The target is a DUF3168 domain-containing protein from Caulobacteraceae.

Target sequence: MNSTATIFARLAAVAPSLATWNNAPAIFNEAAPDDFLSQEPKPSKPFLIIAVPTRDEALETFTETGRLIVQDVRGYQRRTGSAAGLEALMRQVRDLFHNRPGDLVITGGKCDVARVTGPVQSPTTDEAYTGRRVTIRLDLVNT

Starting minibinder sequence: GYDKIKDDEIYYKVEDGKLKLKSKSQSFIIETKDGFLLVVQGENISYLIDKDGNATKKTSAKEFKEIAATAKDAEVHKGTELN

The two are predicted to dock like this:
């Protein structure tokens, strides 16, 4: 079971309004490529980062085994004077997962619980960008 | 045995309805109605590998979305040494 691939598959299936990279939605594992970040003209639409899980722990109940996962999805866009579009995007991302475990596909298991907090500010090292993040908790059960 | 894509960086075969993969790069493997959608990490270059083992590089974000919308399973291939 891999939570990063599961999150990617859900985002890819819905395809929020995002920048593109190599003709695919700009949804990156851990970090955006340097070539993407340095391109000119810079993309006008946001991009998403699926962060490395901050928790990945054994989950055991009376009848089930699996993984408890806590993992951020971060969105970034160029500063334009308004973050309303980025905020709407990140709320859409929240709504794709929050209380929607049945919408998730995962090899070797199922998702029993999906809970999301945020969006909240996500820091940037480049002042040309603004960022938001959601934090997703997944209880994944082996089948 | 294995077929090749991405300039001999990725070796694959479809066997018993399952995708077998050898590559240095990490990739997402999304099983869909149309086959296996392989997304090479970092570059976002994607391939559709059908049930017969034919690989097509995806060149349209609309086509990518349509294929991904039929996802049935998702996993990751961790990179491996190719010797």
């Amino acid at each position: 079971m891999n939570s990063t691939a599961t999150i990617f598959a859900r985002l890819a299936a819905v395809a929020p309004s995002l920048a593109t990279w190599n003709n695919a939605p700009a949804i990156f594992n851990e970090a955006a490529p340097d070539d993407f970040l340095s391109q000119e003209p810079k993309p006008s639409k946001p991009f998403l980062i699926i962060a490395v899980p901050t928790r990945d722990e054994a989950l055991e109940t009376f009848t089930e085994t699996g993984r408890l996962i806590v993992q951020d999805v971060r969105g970034y866009q160029r500063r334009t004077g308004s973050a309303a579009g980025l905020e709407a995007l990140m709320r859409q991302v929240r709504d794709l997962f929050h209380n929607r475990p049945g919408d998730l596909v995962i090899t070797g298991g199922k998702c029993d619980v999906a809970r999301v907090t945020g969006p909240v500010q996500s820091p940037t090292t480049d002042e040309a960008y603004t960022g938001r993040r959601v934090t997703i908790r997944l209880d994944l059960v082996n089948t | 045995g294995y077929d090749k894509i991405k300039d001999d960086e990725i070796y694959y075969k479809v066997e018993d309805g399952k995708l077998k993969l050898k590559s240095k790069s990490q990739s997402f493997i999304i099983e869909t109605k149309d086959g296996f959608l392989l997304v090479v990490q970092g570059e976002n270059i994607s391939y559709l590998i059908d049930k017969d083992g034919n690989a097509t590089k995806k060149t349209s974000a609309k086509e990518f979305k349509e294929i991904a919308a039929t996802a049935k399973d998702a996993e990751v291939h961790k990179g491996t040494e190719l010797n």

All structures and binding outcomes here are computed by a model, and none is measured.

## Design 1: positions 30 and 64

The starting binder, our first template, receives I to V at position 30 and F to L at position 64. Predicted affinity falls sharply. In the template, strand residue I30 rests against target F8 and A9, while helix residue F64 meets target F8, A12, A24 and P25. With both shortened, the binder cannot be placed reliably. Lost hydrophobic coverage may be responsible, but neither mutation can be blamed alone.

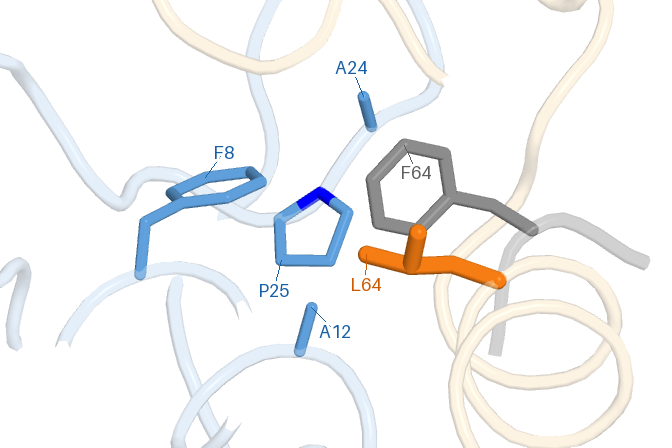
F to L at position 64, with the old side chain gray, the new one orange, and target F8, A12, A24 and P25 blue. In every panel, a dashed line is a polar contact in that particular model; the description keeps to bonds found in a majority of the models.

## Design 2: position 72

K to R at position 72 is predicted to weaken binding. On this strand, lysine and arginine alike only graze target V105, and both are positively charged. The contacts do not explain the loss.

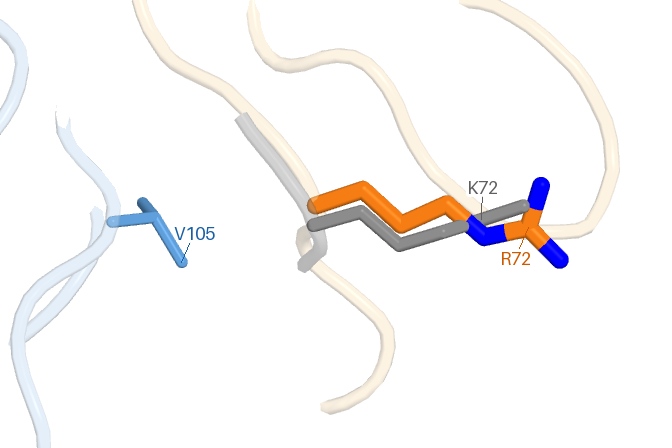
K to R at position 72, beside target V105.

## Design 3: position 73

D to I at position 73 comes out behind in the prediction. Isoleucine keeps this strand's contact with target T107, but elsewhere the backbone of binder T59 loses its hydrogen bond to target N23. A polar side chain may be a better neighbor for the hydroxyl of T107.

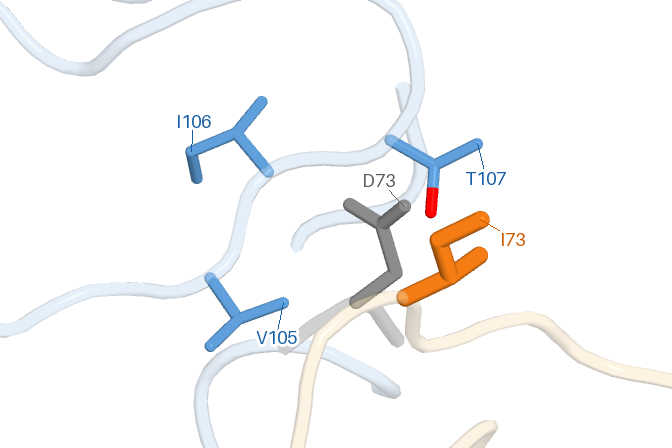
D to I at position 73, with target V105, I106 and T107.

## Design 4: position 28

F to L at position 28 is expected to hurt badly. From its strand, binder F28 lies against target T4, A5, F8 and N29, whereas the leucine design has no dependable bound structure. Hydrophobicity alone appears insufficient, perhaps because branched leucine fits differently from a flat ring.

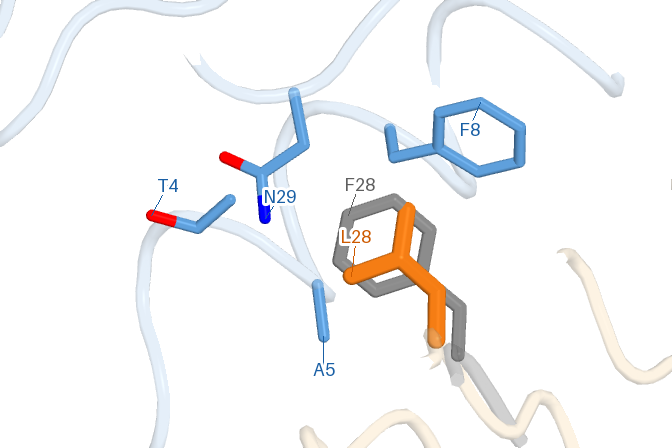
F to L at position 28, among target T4, A5, F8 and N29.

## Design 5: position 59

T to S at position 59 leaves predicted affinity about the same. In this loop, the threonine's backbone hydrogen bond to target N23 gives way to a marginal contact, suggesting that the bond is dispensable. The template keeps T59.

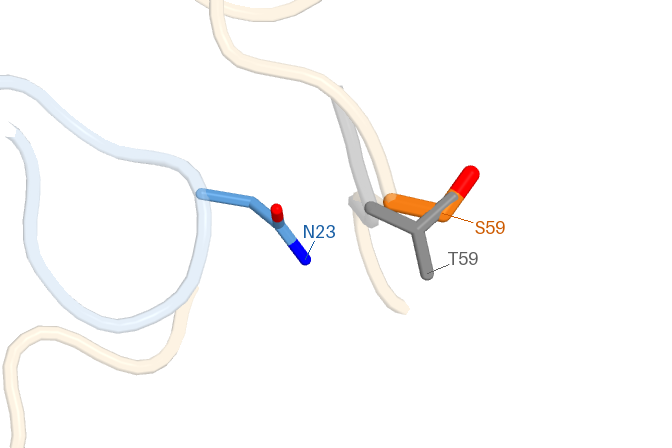
T to S at position 59, near target N23.

## Design 6: positions 28 and 68

Together, F to E at position 28 and A to I at position 68 are predicted to weaken binding greatly. No reliable complex emerges. Glutamate puts a charge where the ring meets target F8, and isoleucine adds bulk where the binder helix meets target A12. Either could be costly, and this design does not separate them.

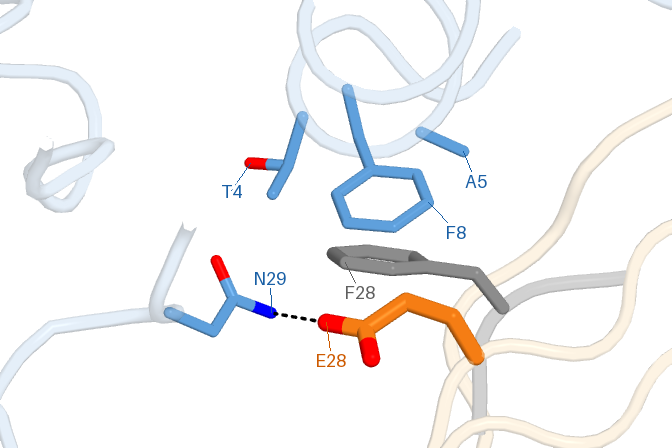
F to E at position 28, with target T4, A5, F8 and N29.

## Design 7: position 28

F to Q at position 28 comes out roughly level in the prediction. Glutamine gives up target T4 and A5, still touches F8, and hydrogen bonds to N29. Binder F64 also loses target F8 and A12. The new bond, which a leucine side chain cannot make, may offset the missing ring. The template retains phenylalanine.

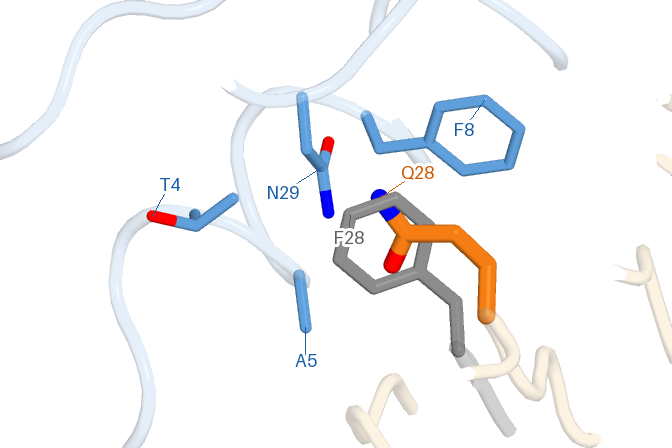
F to Q at position 28, with target T4, A5, F8 and N29.

## Design 8: positions 45 and 74

With I to L at position 45 and A to H at position 74, predicted affinity falls steeply. Both are strand positions: binder I45 contacts target N22, while A74 sits against target A5 and hydrogen bonds through its backbone to target T107. The mutant's placement is uncertain. Histidine may crowd the alanine's site, though the leucine could also contribute.

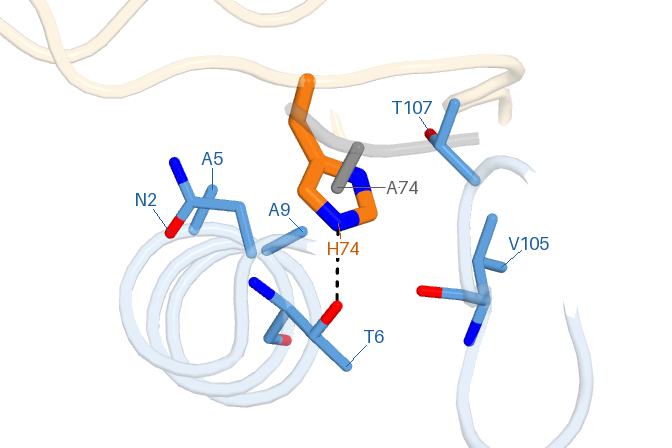
A to H at position 74, with target residues including A5, A9 and T107.

## Design 9: position 65

K to L at position 65 comes out far behind in the prediction. The helical lysine touches target A15, and with leucine the model finds no convincing arrangement. Since leucine is normally a reasonable partner for alanine, that contact does not explain so large a loss.

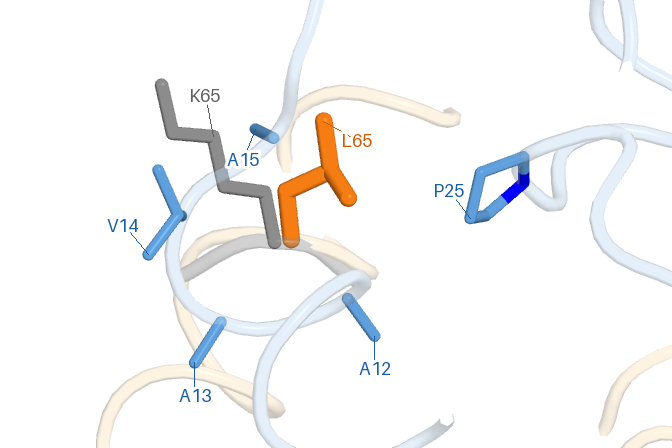
K to L at position 65, with target A12, A13, V14, A15 and P25.

## Design 10: position 74

A to E at position 74 is expected to hurt severely. Alanine fits against target A5 with its backbone bonded to T107, but the glutamate design yields no trustworthy complex. A longer, charged side chain probably lacks room where the chains approach so closely.

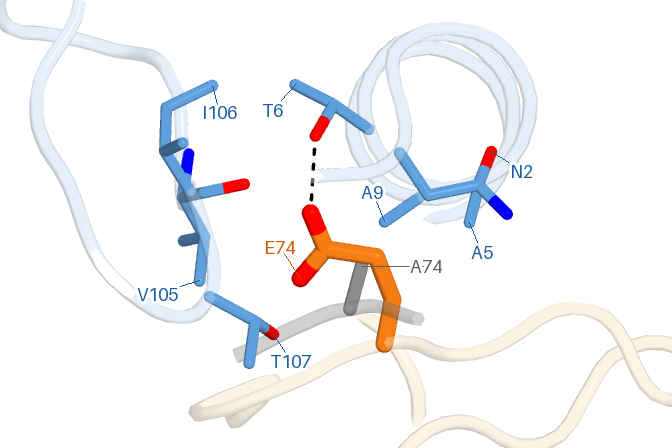
A to E at position 74, with target residues including A5, T6 and T107.

## Design 11: position 76

V to L at position 76 is predicted to strengthen binding greatly. Both strand residues contact target N2. Elsewhere, binder Q26 gains a hydrogen bond to target N29, binder A61 trades its backbone bond with target N23 for packing, and binder F64 loses target F8. Leucine's longer reach may seat the binder differently. This design becomes the template.

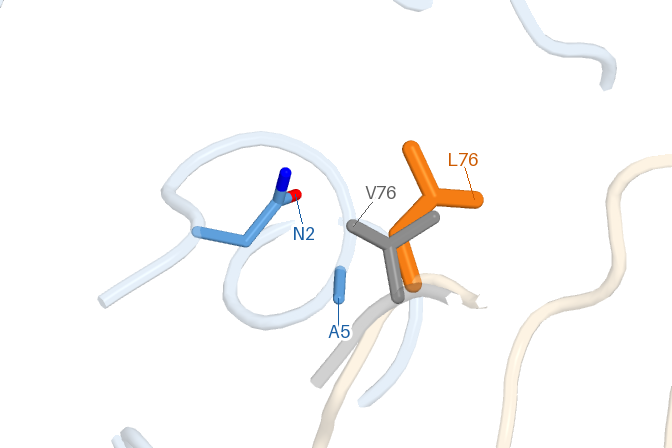
V to L at position 76, beside target N2 and A5.

## Design 12: positions 42 and 68

G to K at position 42 and A to Q at position 68 make little difference to predicted affinity. The loop lysine brushes target P33, as glycine does, and also target F28. The helical glutamine keeps target A12, adds A13 and hydrogen bonds to the A9 backbone. Binder E43 gains a bond to target W21, but binder Q26 loses its bond to target N29. Gains and losses may cancel, and neither mutation is kept.

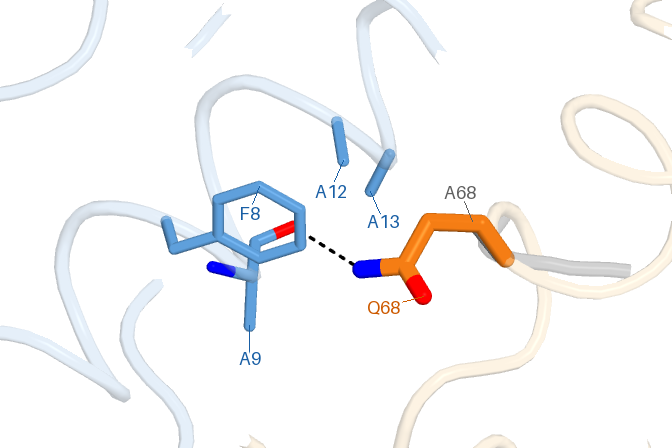
A to Q at position 68, with target F8, A9, A12 and A13.

## Design 13: position 64

F to V at position 64 roughly ties with the template in the prediction. The ring's contacts with target A24 and P25 shrink to a light touch on P25. Binder A61 may compensate, since it now meets both residues and regains its backbone bond to target N23. F64 stays.

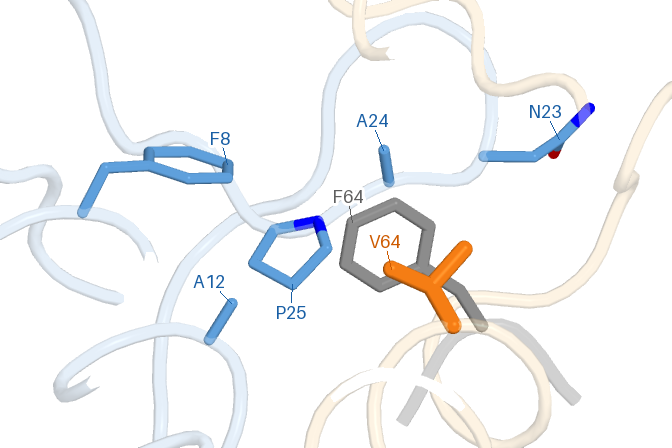
F to V at position 64, with target F8, A12, N23, A24 and P25.

## Design 14: positions 39 and 44

After V to F at position 39 and N to K at position 44, predicted affinity falls. Both sit on strands. Phenylalanine extends valine's contact with target F8 to W21, N22, A24 and F28. However, binder N44's hydrogen bonds to the target backbone at W21, A24 and P25 disappear, and lysine bonds only through its own backbone, to target N22. Extra packing may not repay those lost bonds, although the mutations are not tested separately.

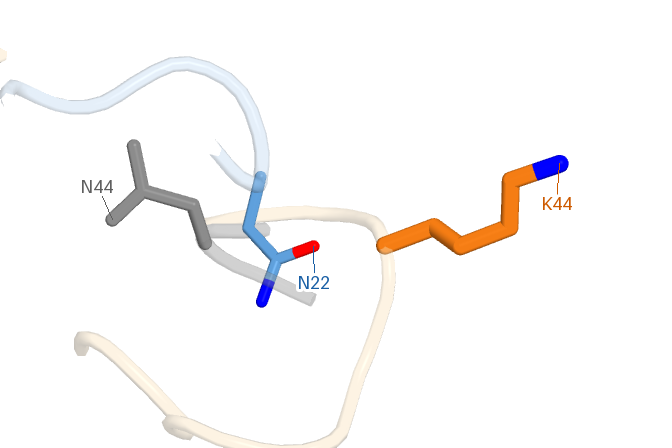
N to K at position 44, near target N22, with the old binder overlaid on the new pose.

## Design 15: position 3

D to L at position 3 is expected to help. Neither residue on this first strand contacts the target consistently, so the effect seems indirect. Binder K6 gains a salt bridge with target D35, and binder L76 reaches target T4. Removing a nearby negative charge may free K6 for that pairing. L3 joins L76 in the template.

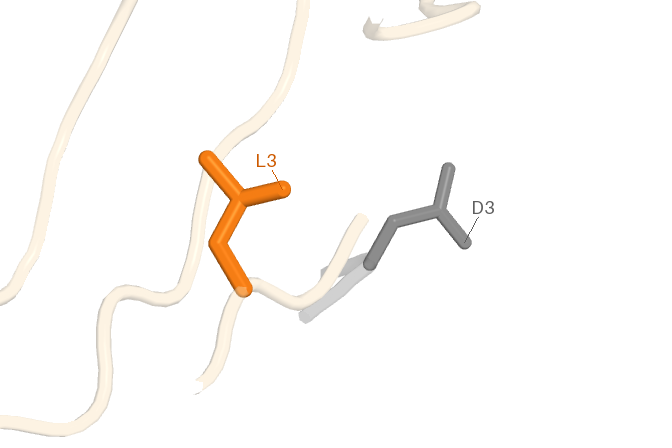
D to L at position 3, with the old binder overlaid on the new pose and no target residue close enough to draw.

## Design 16: position 64

On the updated template, F to V at position 64 is predicted to weaken binding. Here the ring contacts target A12, A24 and P25, while valine only skims N23 and P25. Binder A61 again recovers its backbone bond, but binder Q41 loses a bond to target N29 and binder L76 loses target T4. Comparison with design 13 suggests that a mutation's cost depends on the surrounding interface.

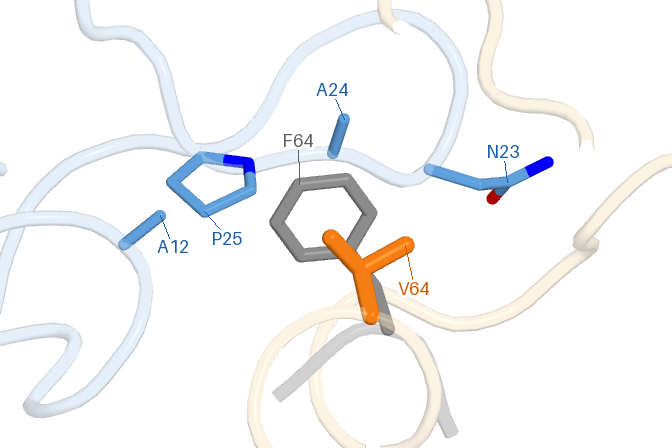
F to V at position 64, with target A12, N23, A24 and P25.

## Design 17: position 74

With A to L at position 74, predicted affinity falls a long way. Alanine still touches target A5 and bonds to T107, whereas the leucine design cannot be positioned with confidence. Hydrophobic leucine fares like charged glutamate and the histidine-containing design, pointing to size as the likely problem.

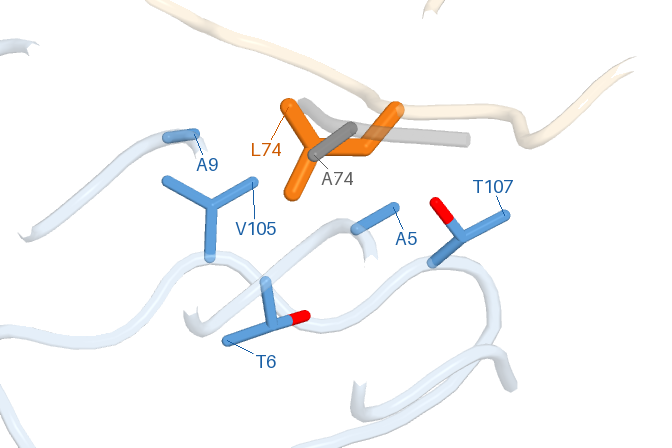
A to L at position 74, with target A5, T6, A9, V105 and T107.

## Design 18: positions 39 and 58

The pair V to N at position 39 and K to I at position 58 comes out ahead in the prediction. Locally little changes: strand position 39 still meets target F8, and loop position 58 remains at the fringe of target N23. Binder Q41 gains a hydrogen bond to the target I27 backbone and contact with target F28. These may outweigh binder F64 losing target A12 and binder E43 approaching the like-charged target D35. Neither mutation earns sole credit, and both enter the template.

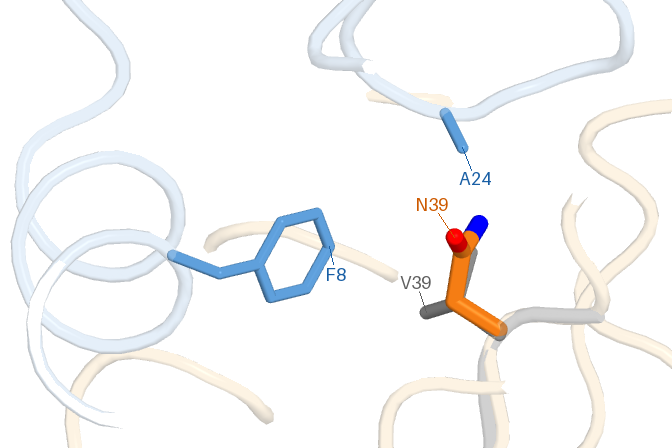
V to N at position 39, with target F8 and A24.

## Design 19: position 59

T to V at position 59 leaves predicted binding essentially unchanged. Both loop residues make only glancing contact with target N23, so the hydroxyl appears to matter little. The mutation is not carried forward.

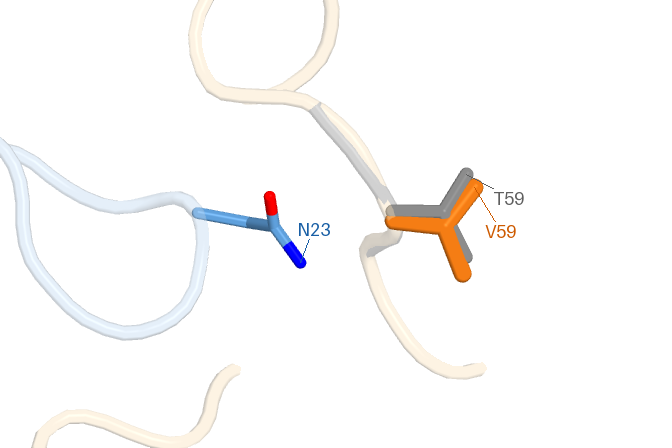
T to V at position 59, near target N23.

## What the predictions favor

Design 18 is the best overall, far ahead of the start in predicted affinity and with a confidently modelled interface. It carries D to L at position 3, V to N at position 39, K to I at position 58 and V to L at position 76.

Final sequence: GYLKIKDDEIYYKVEDGKLKLKSKSQSFIIETKDGFLLNVQGENISYLIDKDGNATKITSAKEFKEIAATAKDAELHKGTELN

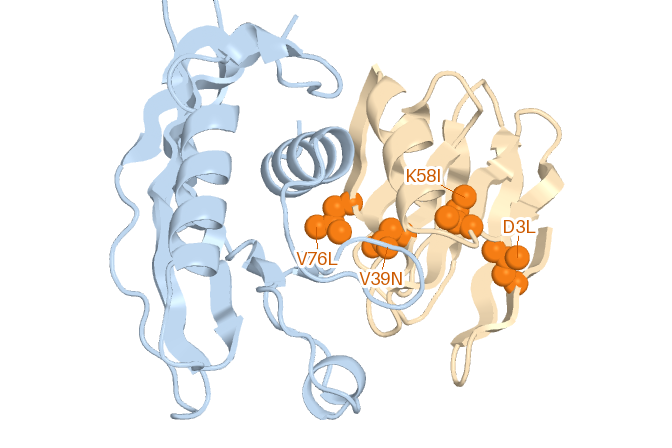
The final complex, with the target pale blue, the binder pale orange, and side chains that differ from the start as orange spheres.

The predictions favor hydrophobic coverage of the target helix around F8, supplied by binder F28, I30 and F64. Glutamine is tolerated at position 28, while valine at 64 is tolerated in only one of two templates. Beside target T107, the preferred binder strand has aspartate at 73 and a small alanine at 74, followed by leucine at 76 reaching toward target T4.

Along the target stretch from W21 to N29, the favored design offers amide side chains for hydrogen bonding at binder Q26, Q41 and N44. Leucine at position 3 is favored, possibly by helping binder K6 pair with target D35, and binder N39 and I58 are favored as a pair. Position 59 accepts serine or valine.

The predictions argue most strongly against larger residues at binder position 74 and leucine at 28 or 65, and also against arginine at 72 and isoleucine at 73. Valine at 30, glutamate at 28 and lysine at 44 deserve caution, though each appears only alongside another mutation.